The surface this nanobody covers on zebrafish (Danio rerio) 8-oxo-dGDP phosphatase NUDT18 takes in several strands, two helical stretches and nearby loops. It presents a mixture of charged, aromatic and aliphatic side chains.

Target sequence: MDSQSSILEENLEKILRGEGLEFDSVAEQVDPVTLRKNVCYIVGAVIFNSKEEVLMVQEAKRECYGRWYLPAGRMEECESILEALQREVREEAGIDCQPITLLLVQEQGPRWVRFIFLAEETGGSLKTTAEADDESLQAHWWDRKSPLPLRAHDILSLIDAGLKYRRNPWFPVTQPVDFPCHVVCQRLFLTFISSRADADDRLWLLMSNNNTSHHPRLPIVVSFRTYISKAVSKLIEDCMPSSYISVHIRGILGVQHNGRIPGKTDGICFNTLVLLENTEEGAEIGSPPSLETDCYRWQEVTNQGLKAKIIERIKDGSVLPFQSL

Starting nanobody (VHH): QVQLQESGGGLVQAGGSLRLSCTTSGFKFSYYSMSWFRQAPGEEREFVGAISMSGHRTDYADSVEGRFTISRDNAKNTFYLQMNSLKTEDTAVYYCAYDIWGYSYGLTEEYFDYWGQGTQVTVSS

Predicted starting complex, target first:
């Protein structure tokens, strides 16, 4: 029995379940991010009642006064993503809620990230016009058919995604987990699948070679001034012949955040599922792309149960969507 | 060059059936989830349904669920939309599409980079 292989497999299973891993000290040369100074996190909620009407709030802000939107707002210092969601729904709509799952993560680099949740009403009372304040004018259940002056139409697809998930979930419940992180980064579940007509698929993971580490680790890419998704492409360009490689970001397996110490734990780690495609014409199957560095190595996944789980997540889209705007 | 070509559109009576095809070339079809969209006159494109890389998972807009079925044949680089119990509201130009992200279920048209030319479906009362 190889104890390092067992530890790796346990860690991979944790990530697949949406659990967290302790964050490695990989970013010693990178200053921590600070909420409301150089990063901005937005939470938003999709909440349905028993008639499948969606919870909407009427905006009080000057630039969109009187228009309607989902309950949404900026995270504040020292709160978790889930606490921010519950606070915003209460402040804007008067409703207590229980988060069910993330539906979508959207990003414009490390400065702006939006978390959209499916949640359920657990208490409170709809805010009325008599209770109007700077947060909102009122809240209402919208039948999704009646004319309603929306602040923006981007929420329509989010509402549809929430309804479909509620009726028939297509990825496991995925919620942020309580682990500190000091930067905006991705831990990469970076995969290559080799296929042969007469054999089962083989699955490879990109692993970091760390001179100070006793066991293999998944690569971490830090986002500075570029879209979070572009950080993956840059790693590929730096370590393998990128002209023949297409990068397919499948989605998010999990989200790690803590937020408890301003300026120290305001970061987020996304556990991101990535599939590489070798586009070289006439390329032979069976081997992942050559590496032009010794910072990384390919590790074949030989555990058949684990391999099957990972391939299913890749091929059938059973992961939280991740979108660059 | 990436190409997507829809076919199989036409005129059909309400309650009838029609099967659309999208034939693809210029990319590794099996590496992408594929989607159908439609556009009625004067309206924006709307999502109809999607199918996973393997074909084992499908997703449909509420307005078509139970009536439409998506399938794919990775060996032929083709995917299909079987439309049953057609209604006059289904009259539209139907488009096939995919994006490079590989997961696009229920998302709006702005997330798709590659589109076919479209095929007209007209449902008469």
């Amino acid at each position: 029995m190889d104890s390092q292989s067992s530890i790796l497999e346990e860690n991979l299973e944790k990530i697949l379940r949406g659990e967290g891993l302790e964050f490695d000290s990989v970013a010693e040369q990178v200053d921590p991010v600070t909420l409301r100074k150089n990063v901005c996190y937005i939470v938003g909620a999709v909440i349905f009642n028993s008639k499948e009407e969606v919870l909407m709030v009427q905006e009080a802000k000057r630039e969109c006064y009187g228009r309607w939107y989902l309950p949404a707002g900026r995270m504040e210092e020292c709160e978790s993503i889930l606490e921010a969601l519950q606070r915003e729904v209460r402040e804007e709509a008067g409703i207590d809620c229980q988060p069910i799952t993330l539906l979508l993560v959207q990003e414009q680099g490390p400065r702006w990230v939006r978390f959209i949740f499916l949640a359920e009403e657990t208490g409170g009372s709809l805010k009325t016009t008599a209770e109007a304040d700077d947060e909102s004018l009122q809240a209402h259940w919208w039948d999704r058919k009646s004319p309603l002056p929306l602040r923006a139409h981007d929420i329509l697809s989010l509402i549809d995604a929430g309804l479909k998930y509620r009726r028939n979930p297509w990825f496991p419940v995925t919620q942020p987990v309580d682990f500190p992180c000091h930067v905006v980064c991705q831990r990469l579940f970076l995969t290559f699948i080799s296929s042969r007509a007469d054999a089962d698929d083989r699955l490879w993971l990109l692993m970091s070679n760390n001179n100070t580490s006793h066991h293999p680790r998944l690569p971490i890419v830090v986002s500075f001034r570029t879209y979070i998704s572009k950080a993956v492409s840059k790693l590929i360009e730096d370590c393998m012949p990128s002209s023949y490689i297409s990068v397919h970001i499948r989605g998010i397996l999990g989200v790690q955040h803590n937020g408890r110490i301003p300026g120290k734990t305001d970061g987020i780690c996304f556990n991101t599922l990535v599939l590489l495609e070798n586009t070289e014409e006439g390329a032979e199957i069976g081997s992942p792309p050559s590496l032009e560095t010794d910072c990384y190595r390919w590790q074949e996944v030989t555990n058949q149960g684990l391999k099957a789980k990972i391939i299913e997540r890749i091929k059938d889209g059973s992961v939280l969507p991740f979108q660059s705007l | 060059q990436v190409q997507l070509q829809e076919s199989g559109g036409g005129l059909v009576q309400a309650g009838g059936s029609l099967r659309l095809s999208c034939t693809t070339s210029g990319f590794k079809f099996s590496y992408y989830s594929m989607s159908w969209f439609r556009q009625a006159p004067g309206e924006e494109r709307e999502f109809v349904g999607a199918i996973s890389m393997s074909g084992h998972r499908t997703d449909y807009a509420d307005s078509v669920e139970g009536r439409f079925t998506i399938s794919r044949d990775n060996a032929k680089n083709t995917f299909y939309l079987q439309m049953n119990s057609l209604k006059t509201e289904d009259t539209a130009v139907y488009y096939c599409a995919y994006d490079i992200w590989g997961y696009s279920y229920g998302l709006t048209e702005e997330y798709f980079d590659y589109w076919g030319q479209g095929t007209q479906v007209t449902v008469s009362s």

All structures here are computed, and each effect on binding is a prediction drawn from the modelled interface rather than a measurement. Residues are numbered sequentially along each chain, not by an antibody scheme. Each variant is made from and compared with the working design, which is the best so far and initially the starting nanobody.

The binder's D59, in CDR2, lies against target K164 and forms a salt bridge with it. What does the substitution D59L do?

It is predicted to impair binding severely, and D59 stays. The variant has no reliable pose from which to read new contacts. Leucine is branched like aspartate but uncharged, so the likely cost is the lost pairing with the lysine.

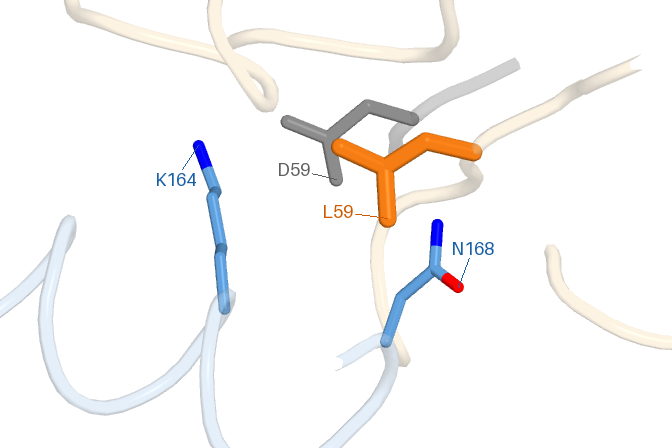
D59L near target K164 and N168, with the old side chain in gray, the new one in orange and target residues in blue. Only one of the repeated predictions is pictured each time, with dashes for its possible hydrogen bonds; the text counts only contacts that most of the models share.

Also in CDR2, H56 only grazes target D316. How does H56R compare?

This variant ranks better and becomes the working design. R56 rests against D316 and forms a salt bridge with it, which suggests that a longer, dependably positive side chain suits this acidic spot on the helix. Elsewhere, binder R57 trades its contacts with target D316 and S318 for one with W170. Binder Y105 meets target A161, while binder T108 leaves target S157.

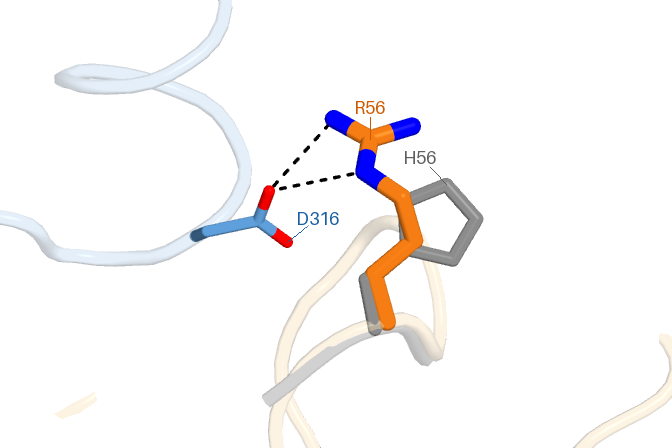
H56R shown with target D316.

The binder's M53, in CDR2, leans on target K315, and their backbones share a hydrogen bond. What follows from M53S?

The variant ranks far worse and cannot be placed on the target with confidence, so the working design is unchanged. Serine can in principle make the same backbone bond, but it probably gives up methionine's nonpolar contact with the lysine and offers nothing in return.

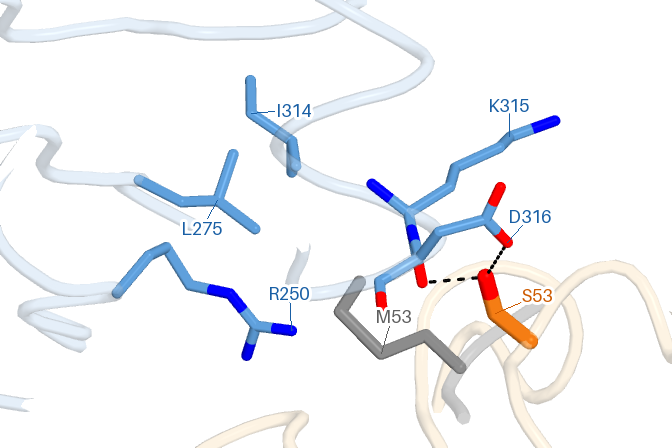
M53S among target R250, L275, I314, K315 and D316.

In CDR3, G102 makes only glancing contact with target R250. What is the effect of G102E?

Predicted binding falls sharply, no dependable pose emerges, and G102 is kept. A glutamate beside an arginine looks attractive, but opposite charges help only if the side chain fits. The loop may run too close to the target strand to leave room, or may need a backbone shape that glycine adopts most easily.

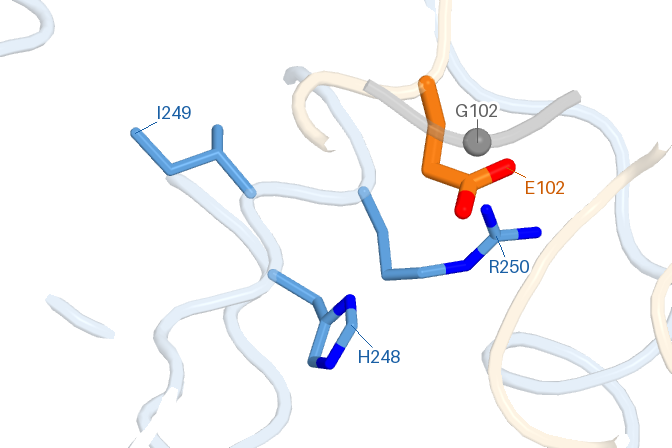
G102E beside target H248, I249 and R250.

The binder's R56 lies against target D316 and pairs with its charge. How does the CDR2 substitution R56Q fare?

It ranks far worse, with an uncertain pose, and arginine remains. Glutamine is long and can form hydrogen bonds, but it cannot make a salt bridge. Since histidine also ranks below arginine here, a full positive charge with enough reach seems to be what matters.

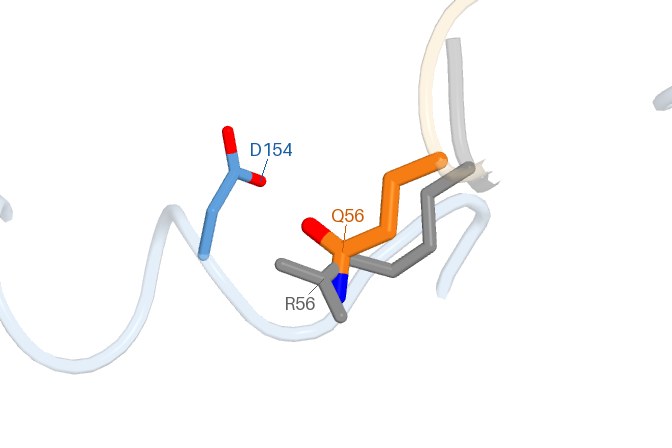
R56Q with target D154, the previous binder superimposed on the variant's pose.

Back at M53, the binder has a backbone hydrogen bond and close packing with target K315. What happens when M53E puts an acid in this CDR2 position?

The substitution is predicted to impair binding greatly and is dropped. No trustworthy pose supports a salt bridge to K315. Like serine, glutamate may be a poor replacement for methionine's nonpolar surface, and the target's nearby E312 and D316 could also repel it.

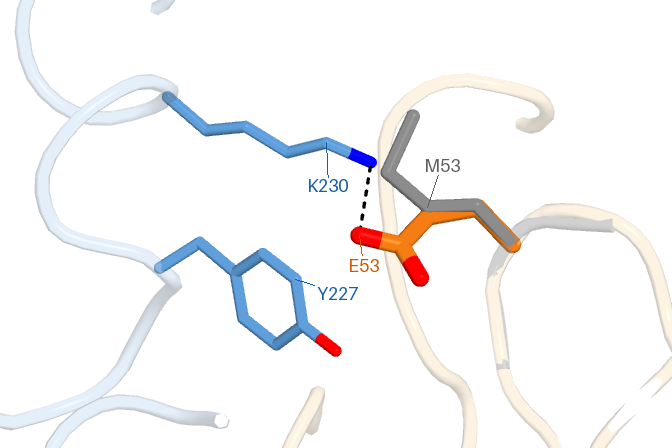
M53E with target Y227 and K230, the previous binder superimposed on the variant's pose.

M53G removes altogether the CDR2 side chain that rests on target K315. Where does this variant rank?

It ranks better, and G53 joins R56 in the working design. The backbone hydrogen bond to K315 survives and the pose shifts. Binder Y31 moves from target L275 and E277 to I193 and D201, hydrogen bonding to the latter, while binder R56 loses its packing against target D316.

A plausible reading is that glycine's small size and backbone freedom let the binder settle differently, making up for the lost methionine contact. Serine and glutamate would provide neither that freedom nor methionine's packing.

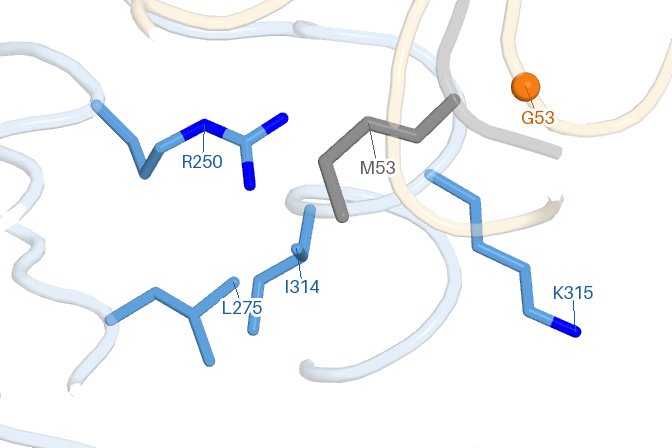
M53G among target R250, L275, I314 and K315.

Y98, in CDR3, has no lasting contact with the target. Does Y98N make a difference?

The ranking is about the same, so the working design keeps Y98. Asparagine finds no steady partner either. Binder S104 gains a hydrogen bond to target W170, while binder Y32 and Y103 lose contact with target H248 and G317, respectively. The aromatic ring at position 98 appears to contribute little.

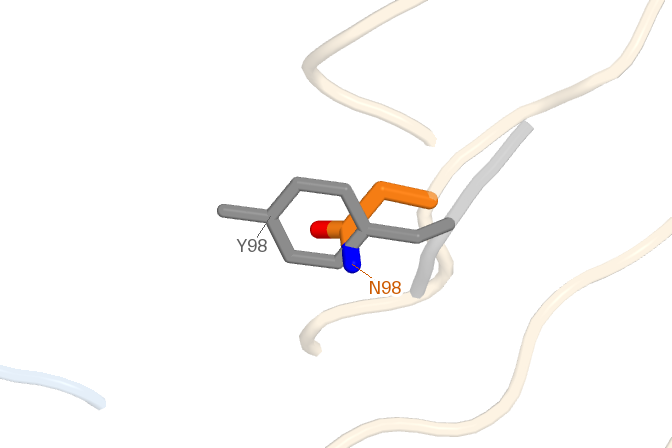
Y98N, with no target residue close enough to draw.

What about Y98T, which replaces the same unengaged CDR3 tyrosine with a small, branched alcohol?

Predicted binding is again essentially unchanged, and the substitution is not carried forward. T98 makes no steady contact, although the pose shifts. The backbones of binder W101 and G102 gain hydrogen bonds to target H248, while binder Y103 leaves target W170 and G317. These and the other gains and losses may roughly cancel.

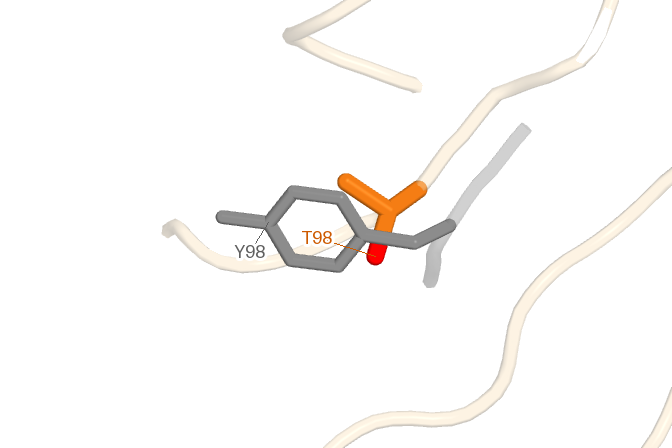
Y98T, with no target residue within drawing range.

In CDR1 of the working design, K28 touches target I193 and forms a salt bridge with target E277. What comes of K28Y?

This variant ranks slightly worse, so lysine stays. Tyrosine lies against target I193, S195 and E277, but the salt bridge is gone. Farther off, binder Q1 and S30 gain hydrogen bonds, and binder R57 and Y103 lose contact with target W170. The ring's broader packing may repay most of the cost of losing the charge.

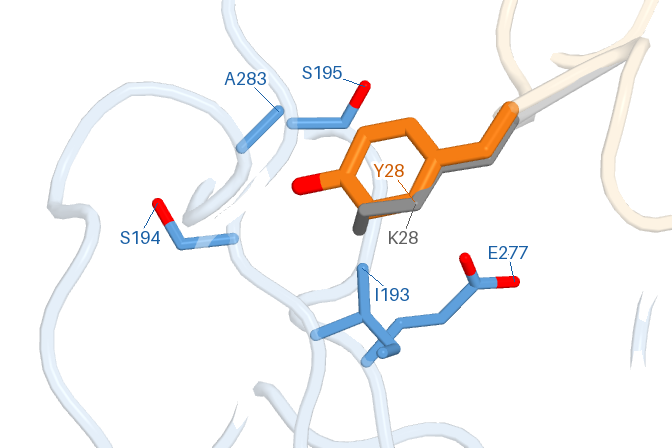
K28Y with target I193, S194, S195, E277 and A283.

K28E reverses the charge of that CDR1 lysine beside target I193 and E277. How does the prediction respond?

The variant ranks far worse, yields no convincing pose and is set aside. Glutamate would face another acid where lysine has a partner. The order at this position, positive ahead of neutral and neutral well ahead of negative, fits an electrostatic explanation centred on E277.

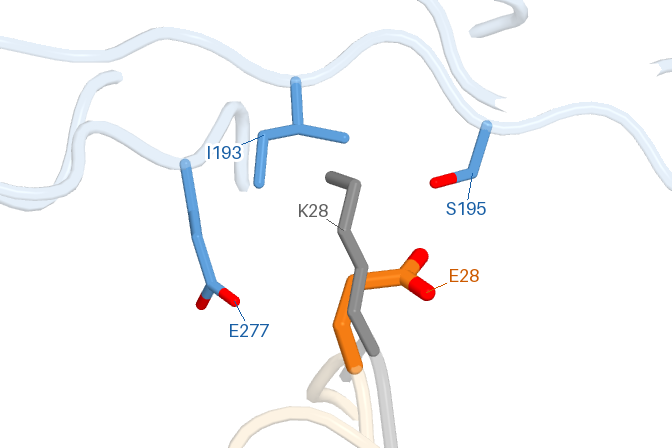
K28E with target I193, S195 and E277.

Y98R places a long, positive side chain at the CDR3 position where tyrosine has no steady target partner. What is the result?

It is predicted to improve binding greatly and enters the working design. R98 forms a salt bridge with target E277, as binder Y32 gives up its contacts with E277 and R250. The backbones of binder W101 and G102 gain hydrogen bonds to target R250, and W101 also bonds to the backbone of target F322.

Arginine probably supplies the combination of reach and charge that tyrosine, asparagine and threonine lack. A position that seems indifferent to several substitutions can still lie within range of a useful partner.

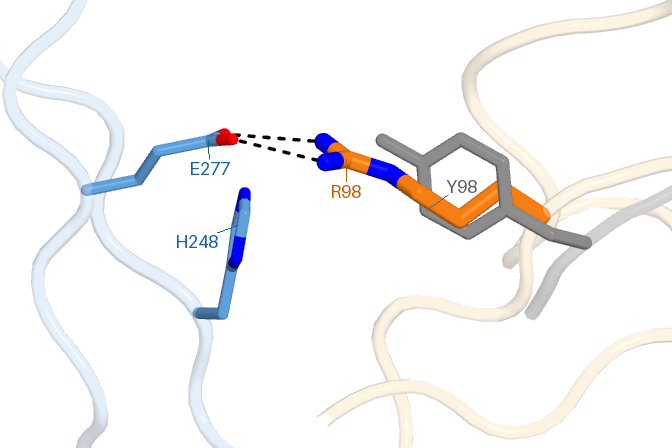
Y98R with target H248 and E277.

W101, in CDR3, lies across target P321, F322 and Q323, hydrogen bonds to the F322 backbone, and bonds through its own backbone to target R250. What does W101E do?

It leaves the ranking about level, and the working design retains W101. Glutamate keeps only the backbone bond to R250. That bond may matter more than the ring does, but the contacts do not really explain why losing so much packing costs so little.

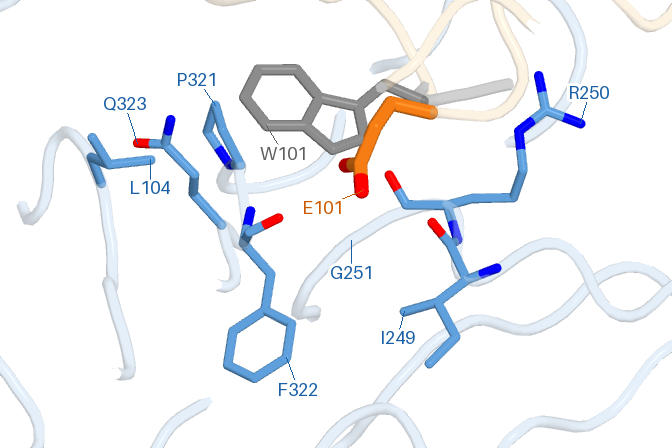
W101E among target residues including R250, P321, F322 and Q323.

Y103, also in CDR3, rests on target W170 and G317. How does Y103A compare?

Alanine is predicted to impair binding, so tyrosine is kept. A103 still touches G317 but no longer reaches W170, and the lost aromatic contact is a likely cause. CDR1 also rearranges, with binder Y31 losing its packing on target D201 and I314 and binder Y32 regaining contact with target R250 and E277.

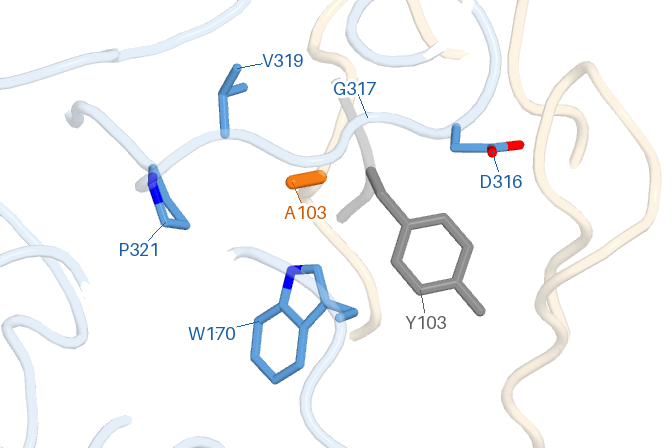
Y103A with target W170, D316, G317, V319 and P321.

The best design overall carries M53G, H56R and Y98R, and it ranks far better than the starting nanobody.

Its sequence: QVQLQESGGGLVQAGGSLRLSCTTSGFKFSYYSMSWFRQAPGEEREFVGAISGSGRRTDYADSVEGRFTISRDNAKNTFYLQMNSLKTEDTAVYYCARDIWGYSYGLTEEYFDYWGQGTQVTVSS

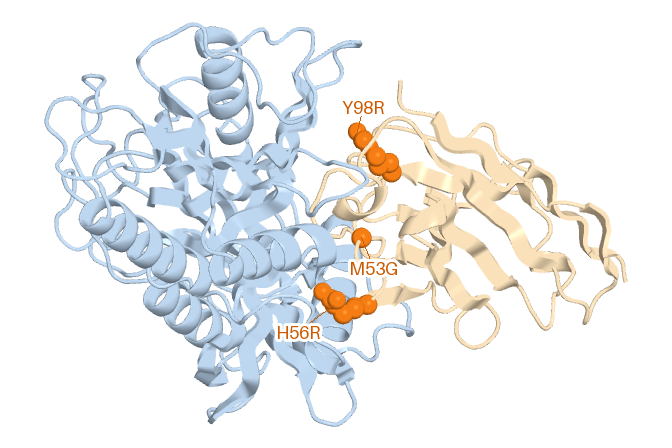
The whole final complex, with the target in pale blue, the binder in pale orange and the substitutions M53G, H56R and Y98R marked by orange spheres.

For this target, the predictions favor long, positive binder side chains facing its acids: R98 for target E277, and R56 for target E312 and D316. They favor glycine at binder positions 53 and 102, whose backbones bond to those of target K315 and R250. Binder tyrosines supply much of the packing, with Y103 preferred over alanine against target W170. Y31, Y32 and Y105 also make modelled contacts, though no variant tests them. Lysine is preferred at binder position 28 and aspartate at 59, even though their earlier salt bridges are absent from the final model, while position 101 accepts either tryptophan or glutamate.

The predictions argue against glutamate at binder positions 28, 53 and 102, serine at 53, glutamine at 56, leucine at 59 and alanine at 103. A nearby lysine or arginine on the target is not reason enough to add an acid, especially where the two chains meet backbone to backbone.